# Side-chain replacements in a minibinder directed at an Anaerolineae virulence factor

Target, a virulence factor from an Anaerolineae bacterium, or possibly one domain of it: MTTVKIMYWQDIPCTVRAEAGRRQRVSRPLPDIFMAVIDAIAMKQGLTGSDEYQNQFHWGEAEERSGSPEEAADAVVAEVVANYPKSWLVERSKQAGAAIDESAAE

Starting minibinder, 94 residues: QSLEELIARAKRRFFVYLFSGTAEQLGEFFRKARFRKFRLREESKERLEKEAQELFEEVYEKYEDSENWSELPEEVRSKVLKLLDELEEFIRRQ

Predicted starting complex, target first:
Amino acid sequence: MTTVKIMYWQDIPCTVRAEAGRRQRVSRPLPDIFMAVIDAIAMKQGLTGSDEYQNQFHWGEAEERSGSPEEAADAVVAEVVANYPKSWLVERSKQAGAAIDESAAE
Amino acid sequence: QSLEELIARAKRRFFVYLFSGTAEQLGEFFRKARFRKFRLREESKERLEKEAQELFEEVYEKYEDSENWSELPEEVRSKVLKLLDELEEFIRRQ
């Protein structure tokens, strides 16, 4: 059994961590658009250079998955990408007043 | 696209890899890092990466069950913030 967690910044996922027992950790970043949105919002909100930016990172609920840590992480990445399509990410940045560059969305 | 935007993005990406990533991702960050001027700063880049890897192992070993940044001891948070400042200074000196 593999334990999988998603790291969020505010309500935006940024990385997936999977662990099978102690010291068997796999980390998978989400596609670049996720960090691009986080970067844009953090800049718009003036969070650079302060603890408030770091305080917004948090782990979601742990889930148990079958398969290797690699297989479990890849599966959860696919699910997150499906649940957070590009349109959601673009709209989220607009709501924060922080439009993202179309090239970063690729 | 300004220098300030470049620095902000570098610091945010560095923090994500340091806090939530793996040693390999942190090494890849330094290997792929682009700075306006690469000359004569490679030694400083290697030193910064070494510090980052050591801090990463400290966080991973001692605080792997931490849920949030605020749950880390102030001493550890201060070390991370100091490292972010060093990264910024390194970029500005390029």
């Amino acid at each position: 059994m593999t334990t999988v967690k998603i790291m969020y910044w505010q309500d935006i996922p940024c990385t997936v961590r999977a662990e099978a027992g102690r010291r068997q950790r796999v980390s998978r970043p989400l596609p670049d658009i996720f960090m691009a949105v986080i970067d844009a919002i953090a800049m718009k909100q003036g969070l650079t250079g302060s603890d408030e930016y770091q305080n917004q990172f948090h782990w979601g609920e742990a889930e148990e998955r079958s398969g290797s840590p690699e297989e479990a992480a890849d599966a959860v990445v696919a699910e997150v990408v499906a649940n957070y399509p590009k349109s959601w990410l673009v709209e989220r940045s607009k709501q924060a007043g922080a439009a993202i560059d179309e090239s970063a969305a690729e | 696209q300004s220098l300030e935007e470049l620095i902000a993005r570098a610091k945010r990406r560095f923090f994500v890899y340091l806090f939530s990533g793996t040693a390999e991702q942190l090494g890849e960050f330094f290997r792929k890092a682009r700075f306006r001027k690469f000359r004569l700063r490679e030694e400083s880049k290697e030193r910064l990466e070494k510090e980052a890897q050591e801090l990463f192992e400290e966080v991973y070993e001692k605080y792997e069950d931490s849920e949030n940044w605020s749950e880390l001891p102030e001493e550890v948070r201060s070390k991370v913030l100091k490292l972010l400042d060093e990264l910024e200074e390194f970029i500005r000196r390029q």

The site spanned helices and strands of the target. Binder helix 1 lay across target Met7, Met35, Met43, Tyr53, Phe57 and Trp59, and formed salt bridges with target Asp39. Binder helix 3 and the following loop reached target Arg25, Gln54, Asn55, His58 and Trp59.

All structures and changes in binding were predicted by computation, and none was measured. Each mutant was made from the best design so far, termed the incumbent.

## Helix 3 and the adjoining loop

The first mutant carried Y60R, at a helix 3 tyrosine that rested against target Arg25. The prediction was worse binding, and the starting design was retained. The new arginine could not be placed reliably. An aromatic ring can stack favorably on a guanidinium group, whereas a second positive charge was probably repelled.

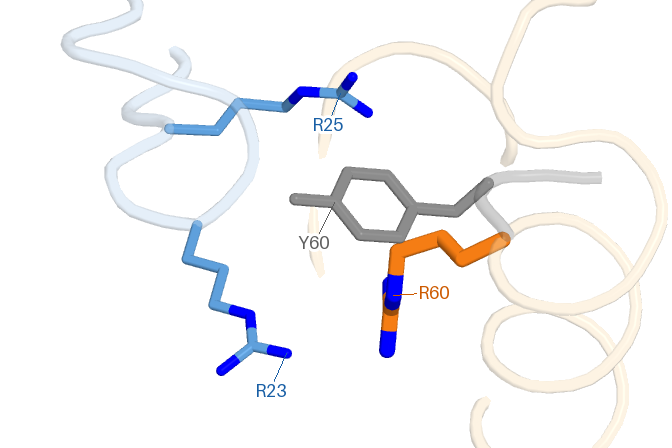
Y60R near target Arg23 and Arg25, with the old side chain in gray, the new one in orange and target residues in blue. In every panel, a dashed line is a polar contact in that particular model; a bond that most other predictions lack is treated as absent in the text.

E67K reversed the charge of a loop residue whose backbone was hydrogen-bonded to that of target Trp59. Relative to the incumbent, the mutant was predicted to be a better binder, and it was carried forward. Lys67 kept the backbone bond, while binder Arg13 gained a salt bridge with target Asp32. The unchanged local contact did not explain the gain, although a more positive binder may have suited the acidic residues around the site.

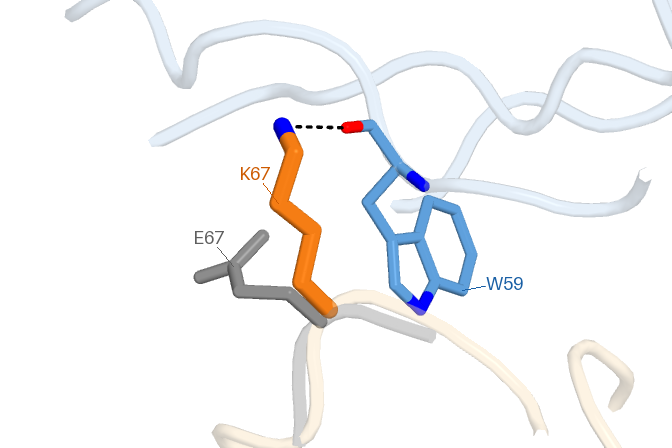
E67K beside target Trp59.

## Helix 1 against the target helices

R12W replaced a helix 1 arginine that contacted target Asp39 and Tyr53, forming a salt bridge with the former and a backbone hydrogen bond to the latter. In comparison to the incumbent, the mutant showed a loss of predicted affinity. The tryptophan reached target Trp9, Met35, Ile38, Tyr53 and Phe57 and hydrogen-bonded to Asp39. This broader packing apparently failed to offset the missing ion pair. The links from binder Arg13 to target Asp32 and from binder Gly21 to target Arg17 also disappeared.

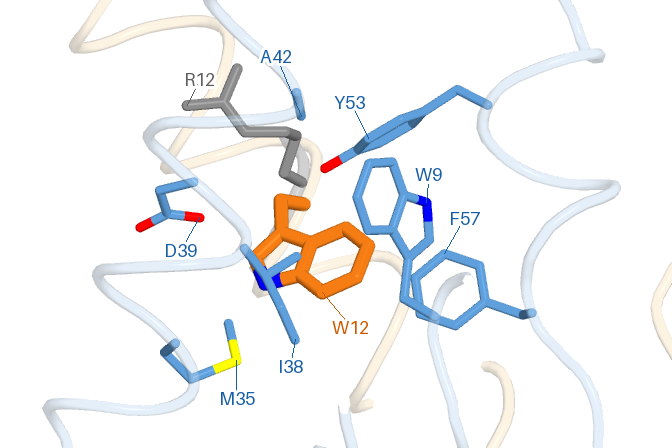
R12W among target Trp9, Met35, Ile38, Asp39, Tyr53 and Phe57.

E5P altered a glutamate early in helix 1 that lay against target Met43. The replacement made for a worse binder in the model. Proline only grazed Met43, and contacts shifted farther along: binder Ser20 and Gly21 lost backbone hydrogen bonds to target Arg17, binder Phe19 gained one, and the bridge to target Asp32 was lost. Proline lacks an amide hydrogen and may have distorted the helix.

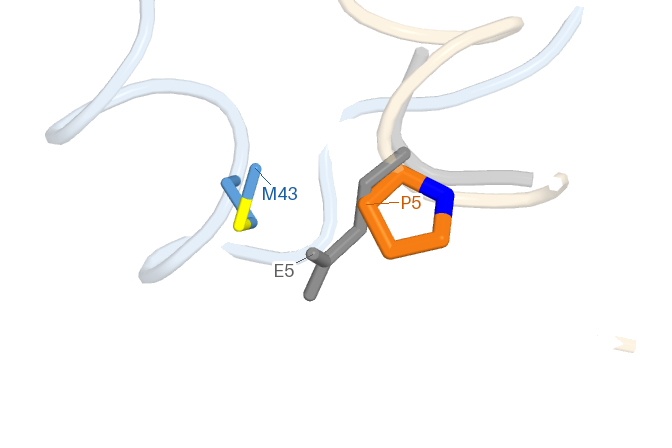
E5P beside target Met43.

R13F exchanged the helix 1 arginine that paired with target Asp32 and Asp39 and leaned on Met35. In short, much worse binding was expected. No dependable position emerged for the phenylalanine. A neutral ring might have suited the methionine, but it presumably left both carboxylates without this partner's compensating charge.

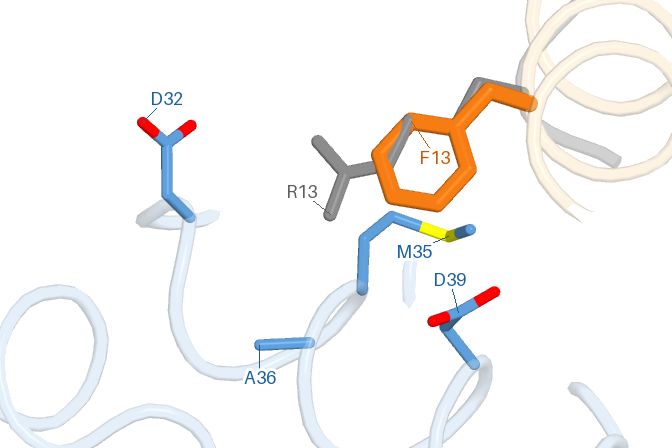
R13F with target Asp32, Met35, Ala36 and Asp39.

F15Q substituted an amide for a helix 1 ring seated against target Gln54 and Phe57. With this replacement, computed binding came out far weaker than for the incumbent. The placement of the glutamine was uncertain. A flexible, polar side chain probably could not reproduce the flat, nonpolar surface presented to target Phe57.

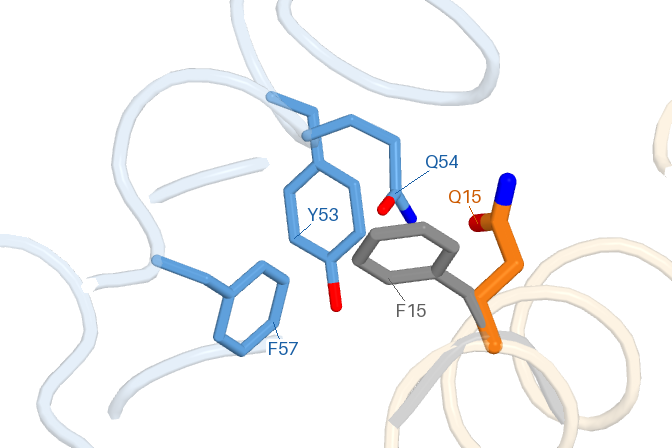
F15Q with target Tyr53, Gln54 and Phe57.

## The target strands and the rim of the site

E64S shortened a loop glutamate that lay on target Arg25 in a salt bridge, sat close to target Glu19, and made a backbone hydrogen bond to target Lys5. The prediction was far better binding, and this mutant became the incumbent. Serine preserved the Lys5 bond and hydrogen-bonded to Arg25, while binder Tyr60 gained a hydrogen bond to the backbone of that arginine. Relief of repulsion from Glu19 probably outweighed the lost salt bridge.

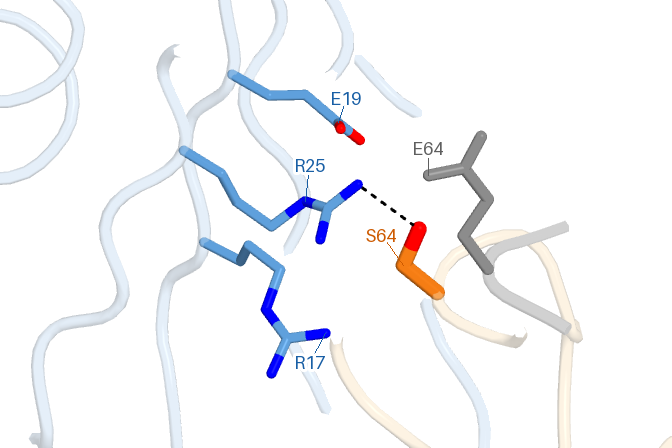
E64S with target Arg17, Glu19 and Arg25.

Q25F changed a helix 2 glutamine in contact with target Pro29. Relative to the incumbent, the mutant was modelled as a much poorer binder. The ring retained Pro29 and added target Met35, and binder Ser20 and Thr22 also acquired contacts. These additions did not explain the loss, though the bulkier residue may have altered how the binder sat.

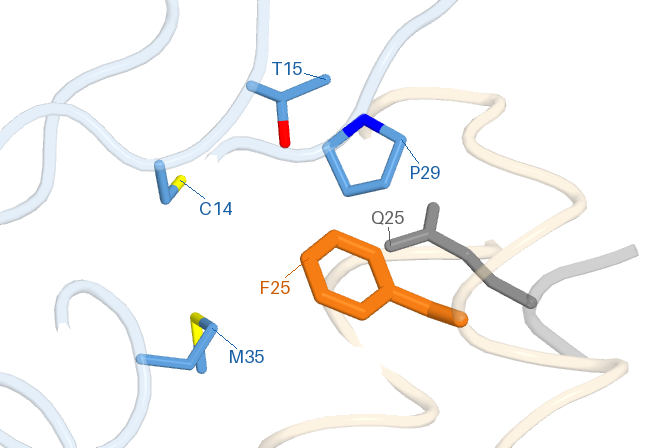
Q25F with target Cys14, Thr15, Pro29 and Met35.

K11E reversed the charge of a helix 1 lysine that only brushed target Gly49. Compared with the incumbent, the mutant showed a large loss of computed affinity. The glutamate made no persistent target contact. So marginal a contact could hardly account for the result; repulsion from target Asp51 and Glu52, just along the chain from Gly49, was one possible cause.

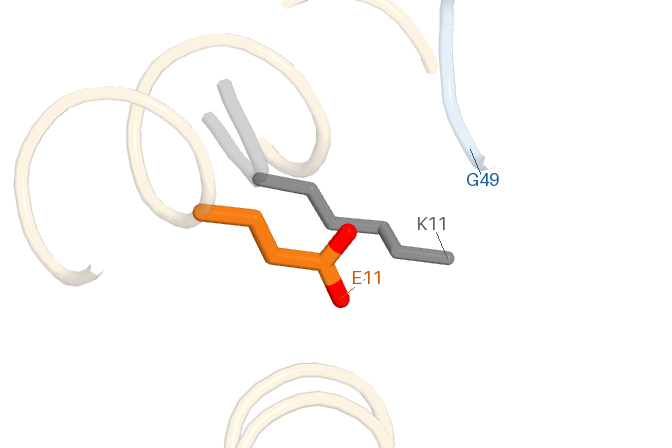
K11E near target Gly49.

L81N replaced a helix 4 leucine at the edge of contact with target Asp51 and Gln54. Against the target, it made for an essentially unchanged binder in the prediction and was not kept. The asparagine hydrogen-bonded to Gln54, and further bonds joined binder Arg12 to the backbone of target Leu47 and binder Trp69 to target Asp51. Such bonds may have done little more than replace those made with water.

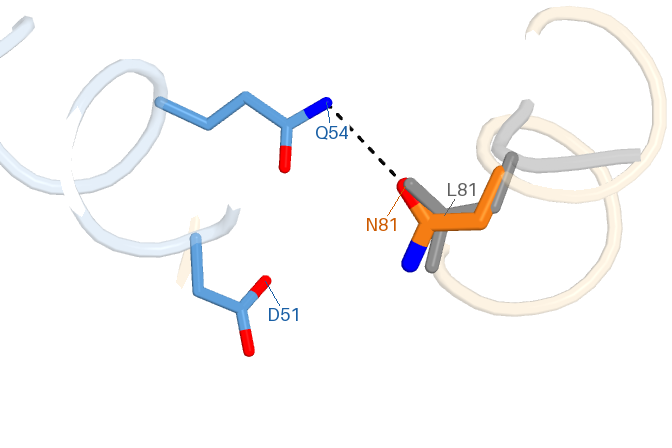
L81N near target Asp51 and Gln54.

E61S altered a helix 3 glutamate that made a backbone hydrogen bond to target Arg22. In brief, little or no change in binding was predicted, and the incumbent stood. The serine lightly touched target Arg25, and binder Lys67 gained a salt bridge with the target's own Glu61. These peripheral gains and losses seemed to balance.

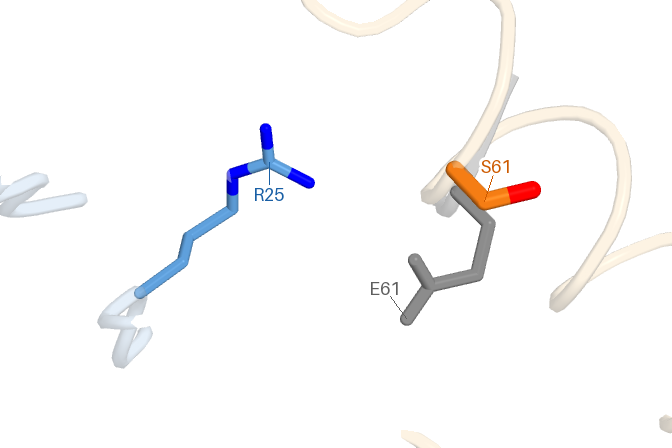
Binder replacement E61S near target Arg25.

E5A returned to the helix 1 glutamate lying against target Met43. With alanine, modelled binding came out about equal to that of the incumbent, which was retained. Ala5 had no lasting contact with the target. The Met43 contact therefore appeared dispensable, suggesting that the earlier proline penalty arose from the backbone.

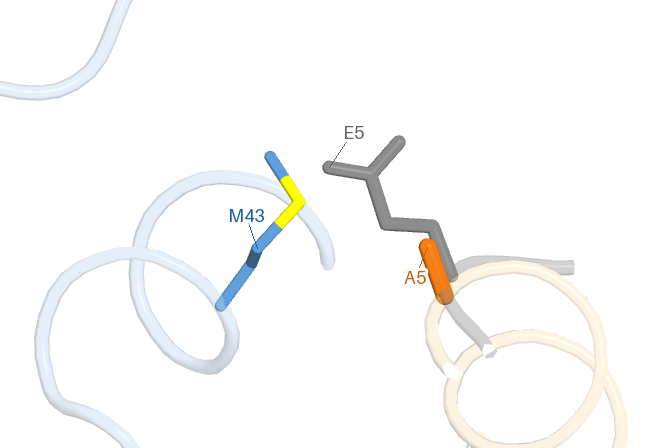
E5A beside target Met43.

## The surface around target Met7 and Trp59

F19L replaced a phenylalanine late in helix 1 that nestled against target Met7 and Phe57. The computed outcome was far worse binding. Leucine made only glancing contact with target Arg17 and Trp59, although binder Ser20 gained contacts with target Thr15 and Ser27. Hydrophobicity alone seemed insufficient without the reach and flat face of the ring.

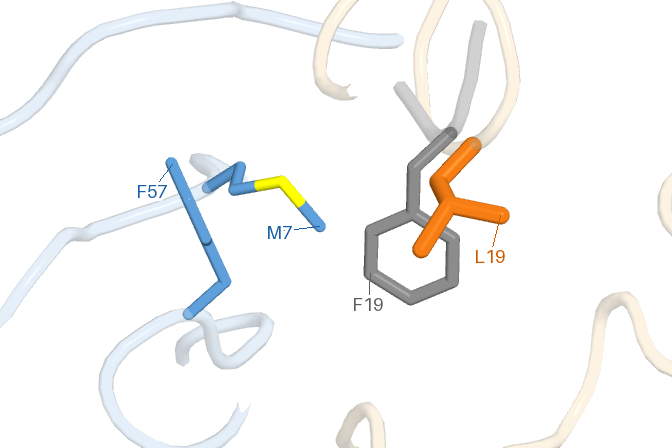
F19L with target Met7 and Phe57.

K67H revisited the loop lysine, which by then hydrogen-bonded to the backbone of target Trp59 through both its main chain and its side chain. Relative to the incumbent, the mutant was predicted to bind much more poorly. Histidine scarcely reached Trp59. Binder Phe19 also lost contact with target Phe57, and binder Tyr60 and Ser64 lost hydrogen bonds to target Arg25 and Lys5, respectively. Ser64 gained a backbone bond to target Arg17, consistent with a shift of the whole loop.

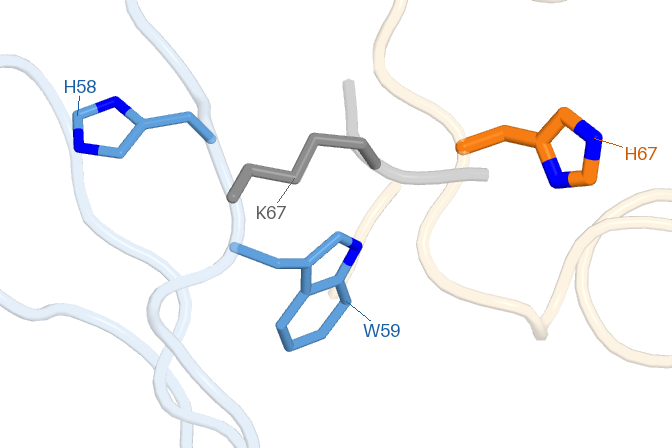
K67H beside target His58 and Trp59.

S20A removed the hydroxyl from the last residue of helix 1, which touched target Met7 and Trp59 and made a backbone hydrogen bond to target Arg17. In comparison to the incumbent, the mutant showed a gain in predicted affinity, and it was adopted. Alanine stayed against Met7, with its backbone now bonded to target Thr15. A methyl group was probably cheaper to bury there than a hydroxyl, and alanine also favors helices.

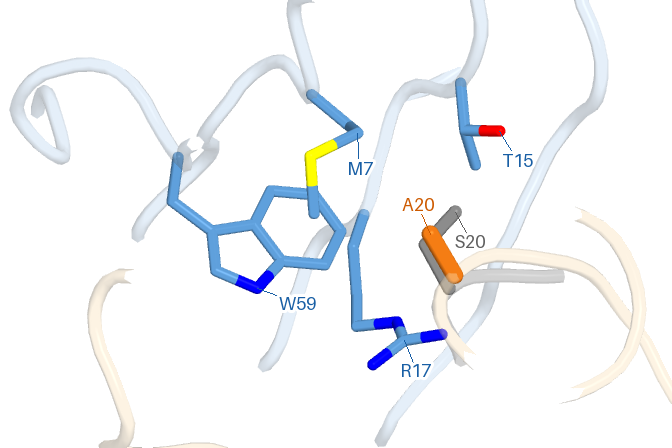
S20A with target Met7, Thr15, Arg17 and Trp59.

## The helical face from target Asp32 to Asn55

S70A made the same chemical change at a loop serine that skimmed target Asn55. It made for a binder of about the same predicted strength and was not carried forward. Alanine touched Asn55 just as lightly, so the position was probably too peripheral for the hydroxyl to matter.

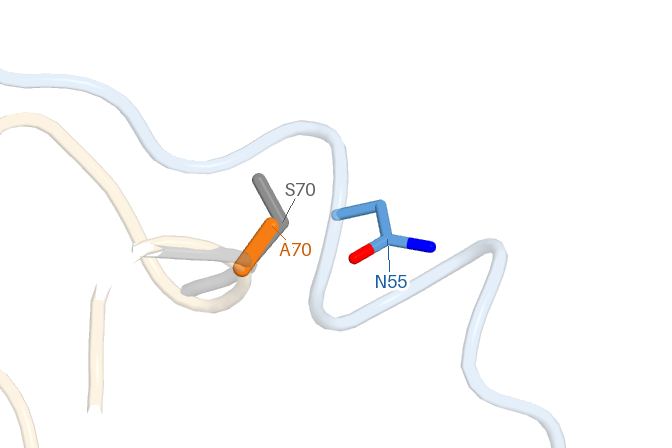
S70A near target Asn55.

W69Y changed the neighboring loop tryptophan, which covered target Gln54 and Asn55. In short, the model indicated worse binding. Tyrosine contacted only Gln54, and binder Lys67 lost its side-chain hydrogen bond to the backbone of target Trp59. The larger indole may have both spanned the two target residues and steadied the loop.

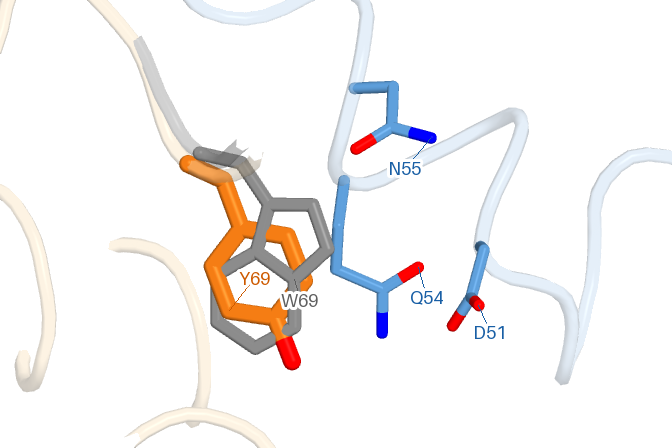
W69Y with target Asp51, Gln54 and Asn55.

R12L returned to the helix 1 arginine that paired with target Asp39, contacted Tyr53 and now also hydrogen-bonded to target Thr48. With leucine, predicted binding came out weaker than for the incumbent. Leu12 fitted among target Met35, Ile38, Asp39, Tyr53 and Phe57 and kept its backbone bond to Tyr53, but the salt bridge and Thr48 bond were gone. Binder Phe19 and Gln25 also lost contact with target Phe57 and Pro29, respectively. As with tryptophan, added nonpolar packing appeared not to compensate for the charge.

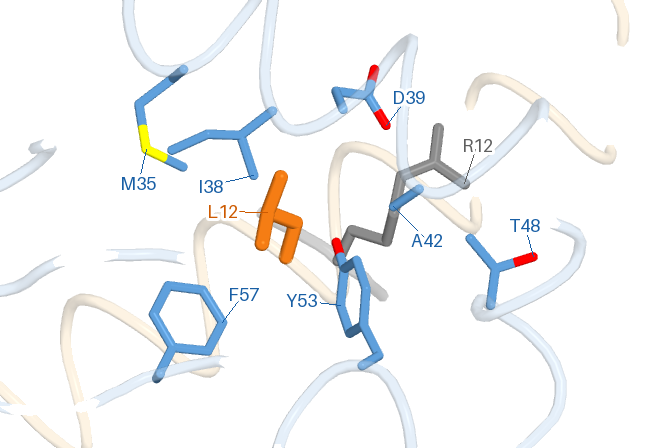
R12L among target Met35, Ile38, Asp39, Thr48, Tyr53 and Phe57.

R13M placed a long, neutral side chain where arginine had bridged target Asp32 and Asp39 and lain against Met35. The prediction was worse binding, and the incumbent was kept. Methionine preserved only the Met35 contact. Its flexibility may have made it less disruptive than phenylalanine, but both results pointed to the value of the salt bridges.

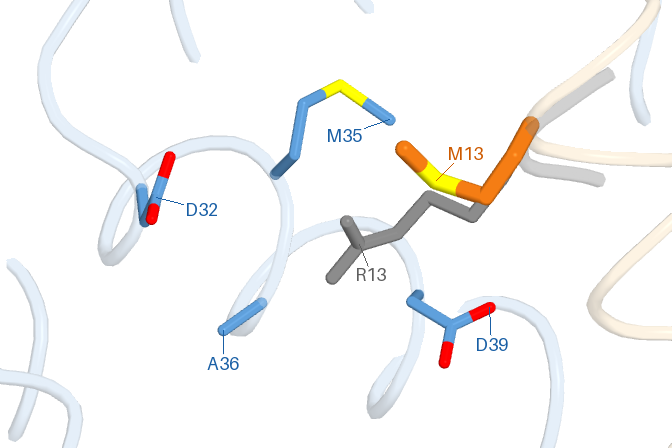
R13M with target Asp32, Met35, Ala36 and Asp39.

## The whole interface

The best design combined S20A, E64S and E67K. It was predicted to bind far better than the starting design, and its interface was modelled with confidence.

Final sequence: QSLEELIARAKRRFFVYLFAGTAEQLGEFFRKARFRKFRLREESKERLEKEAQELFEEVYEKYSDSKNWSELPEEVRSKVLKLLDELEEFIRRQ

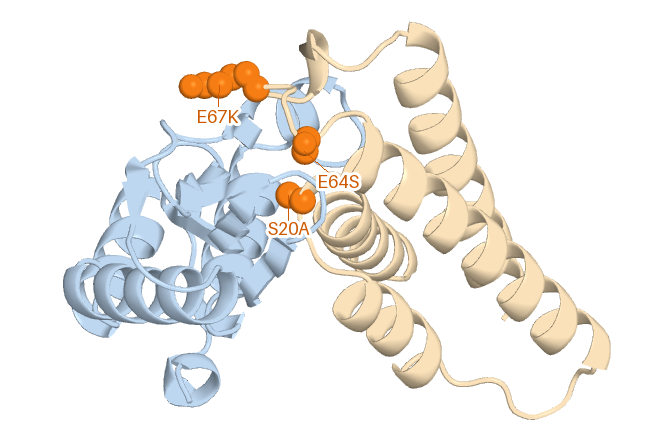
The final complex, with the target in pale blue, the binder in pale orange and the side chains introduced by S20A, E64S and E67K as orange spheres.

The predictions favored a binder whose helix 1 combined positive charge with aromatic packing. Arginines at binder positions 12 and 13 engaged target Asp39, with the latter also reaching Asp32. Phenylalanines at binder positions 15 and 19 covered the surface around target Phe57, and a small, nonpolar alanine at 20 suited target Met7. A second group of binder contacts favored tyrosine at 60 against target Arg25, a small, uncharged hydrogen-bonding residue at 64, lysine at 67 beside target Trp59, and tryptophan at 69 across target Gln54 and Asn55.

The predictions disfavored glutamate at binder positions 11, 64 and 67, histidine at 67, proline at 5, phenylalanine at 25, hydrophobic substitutes for the two arginines, and smaller or nonaromatic substitutes for the interface rings. Alanine at 5 or 70, serine at 61 and asparagine at 81 were tolerated without benefit. Overall, they favored matching the local charge and preserving aromatic fit over simply adding contacts.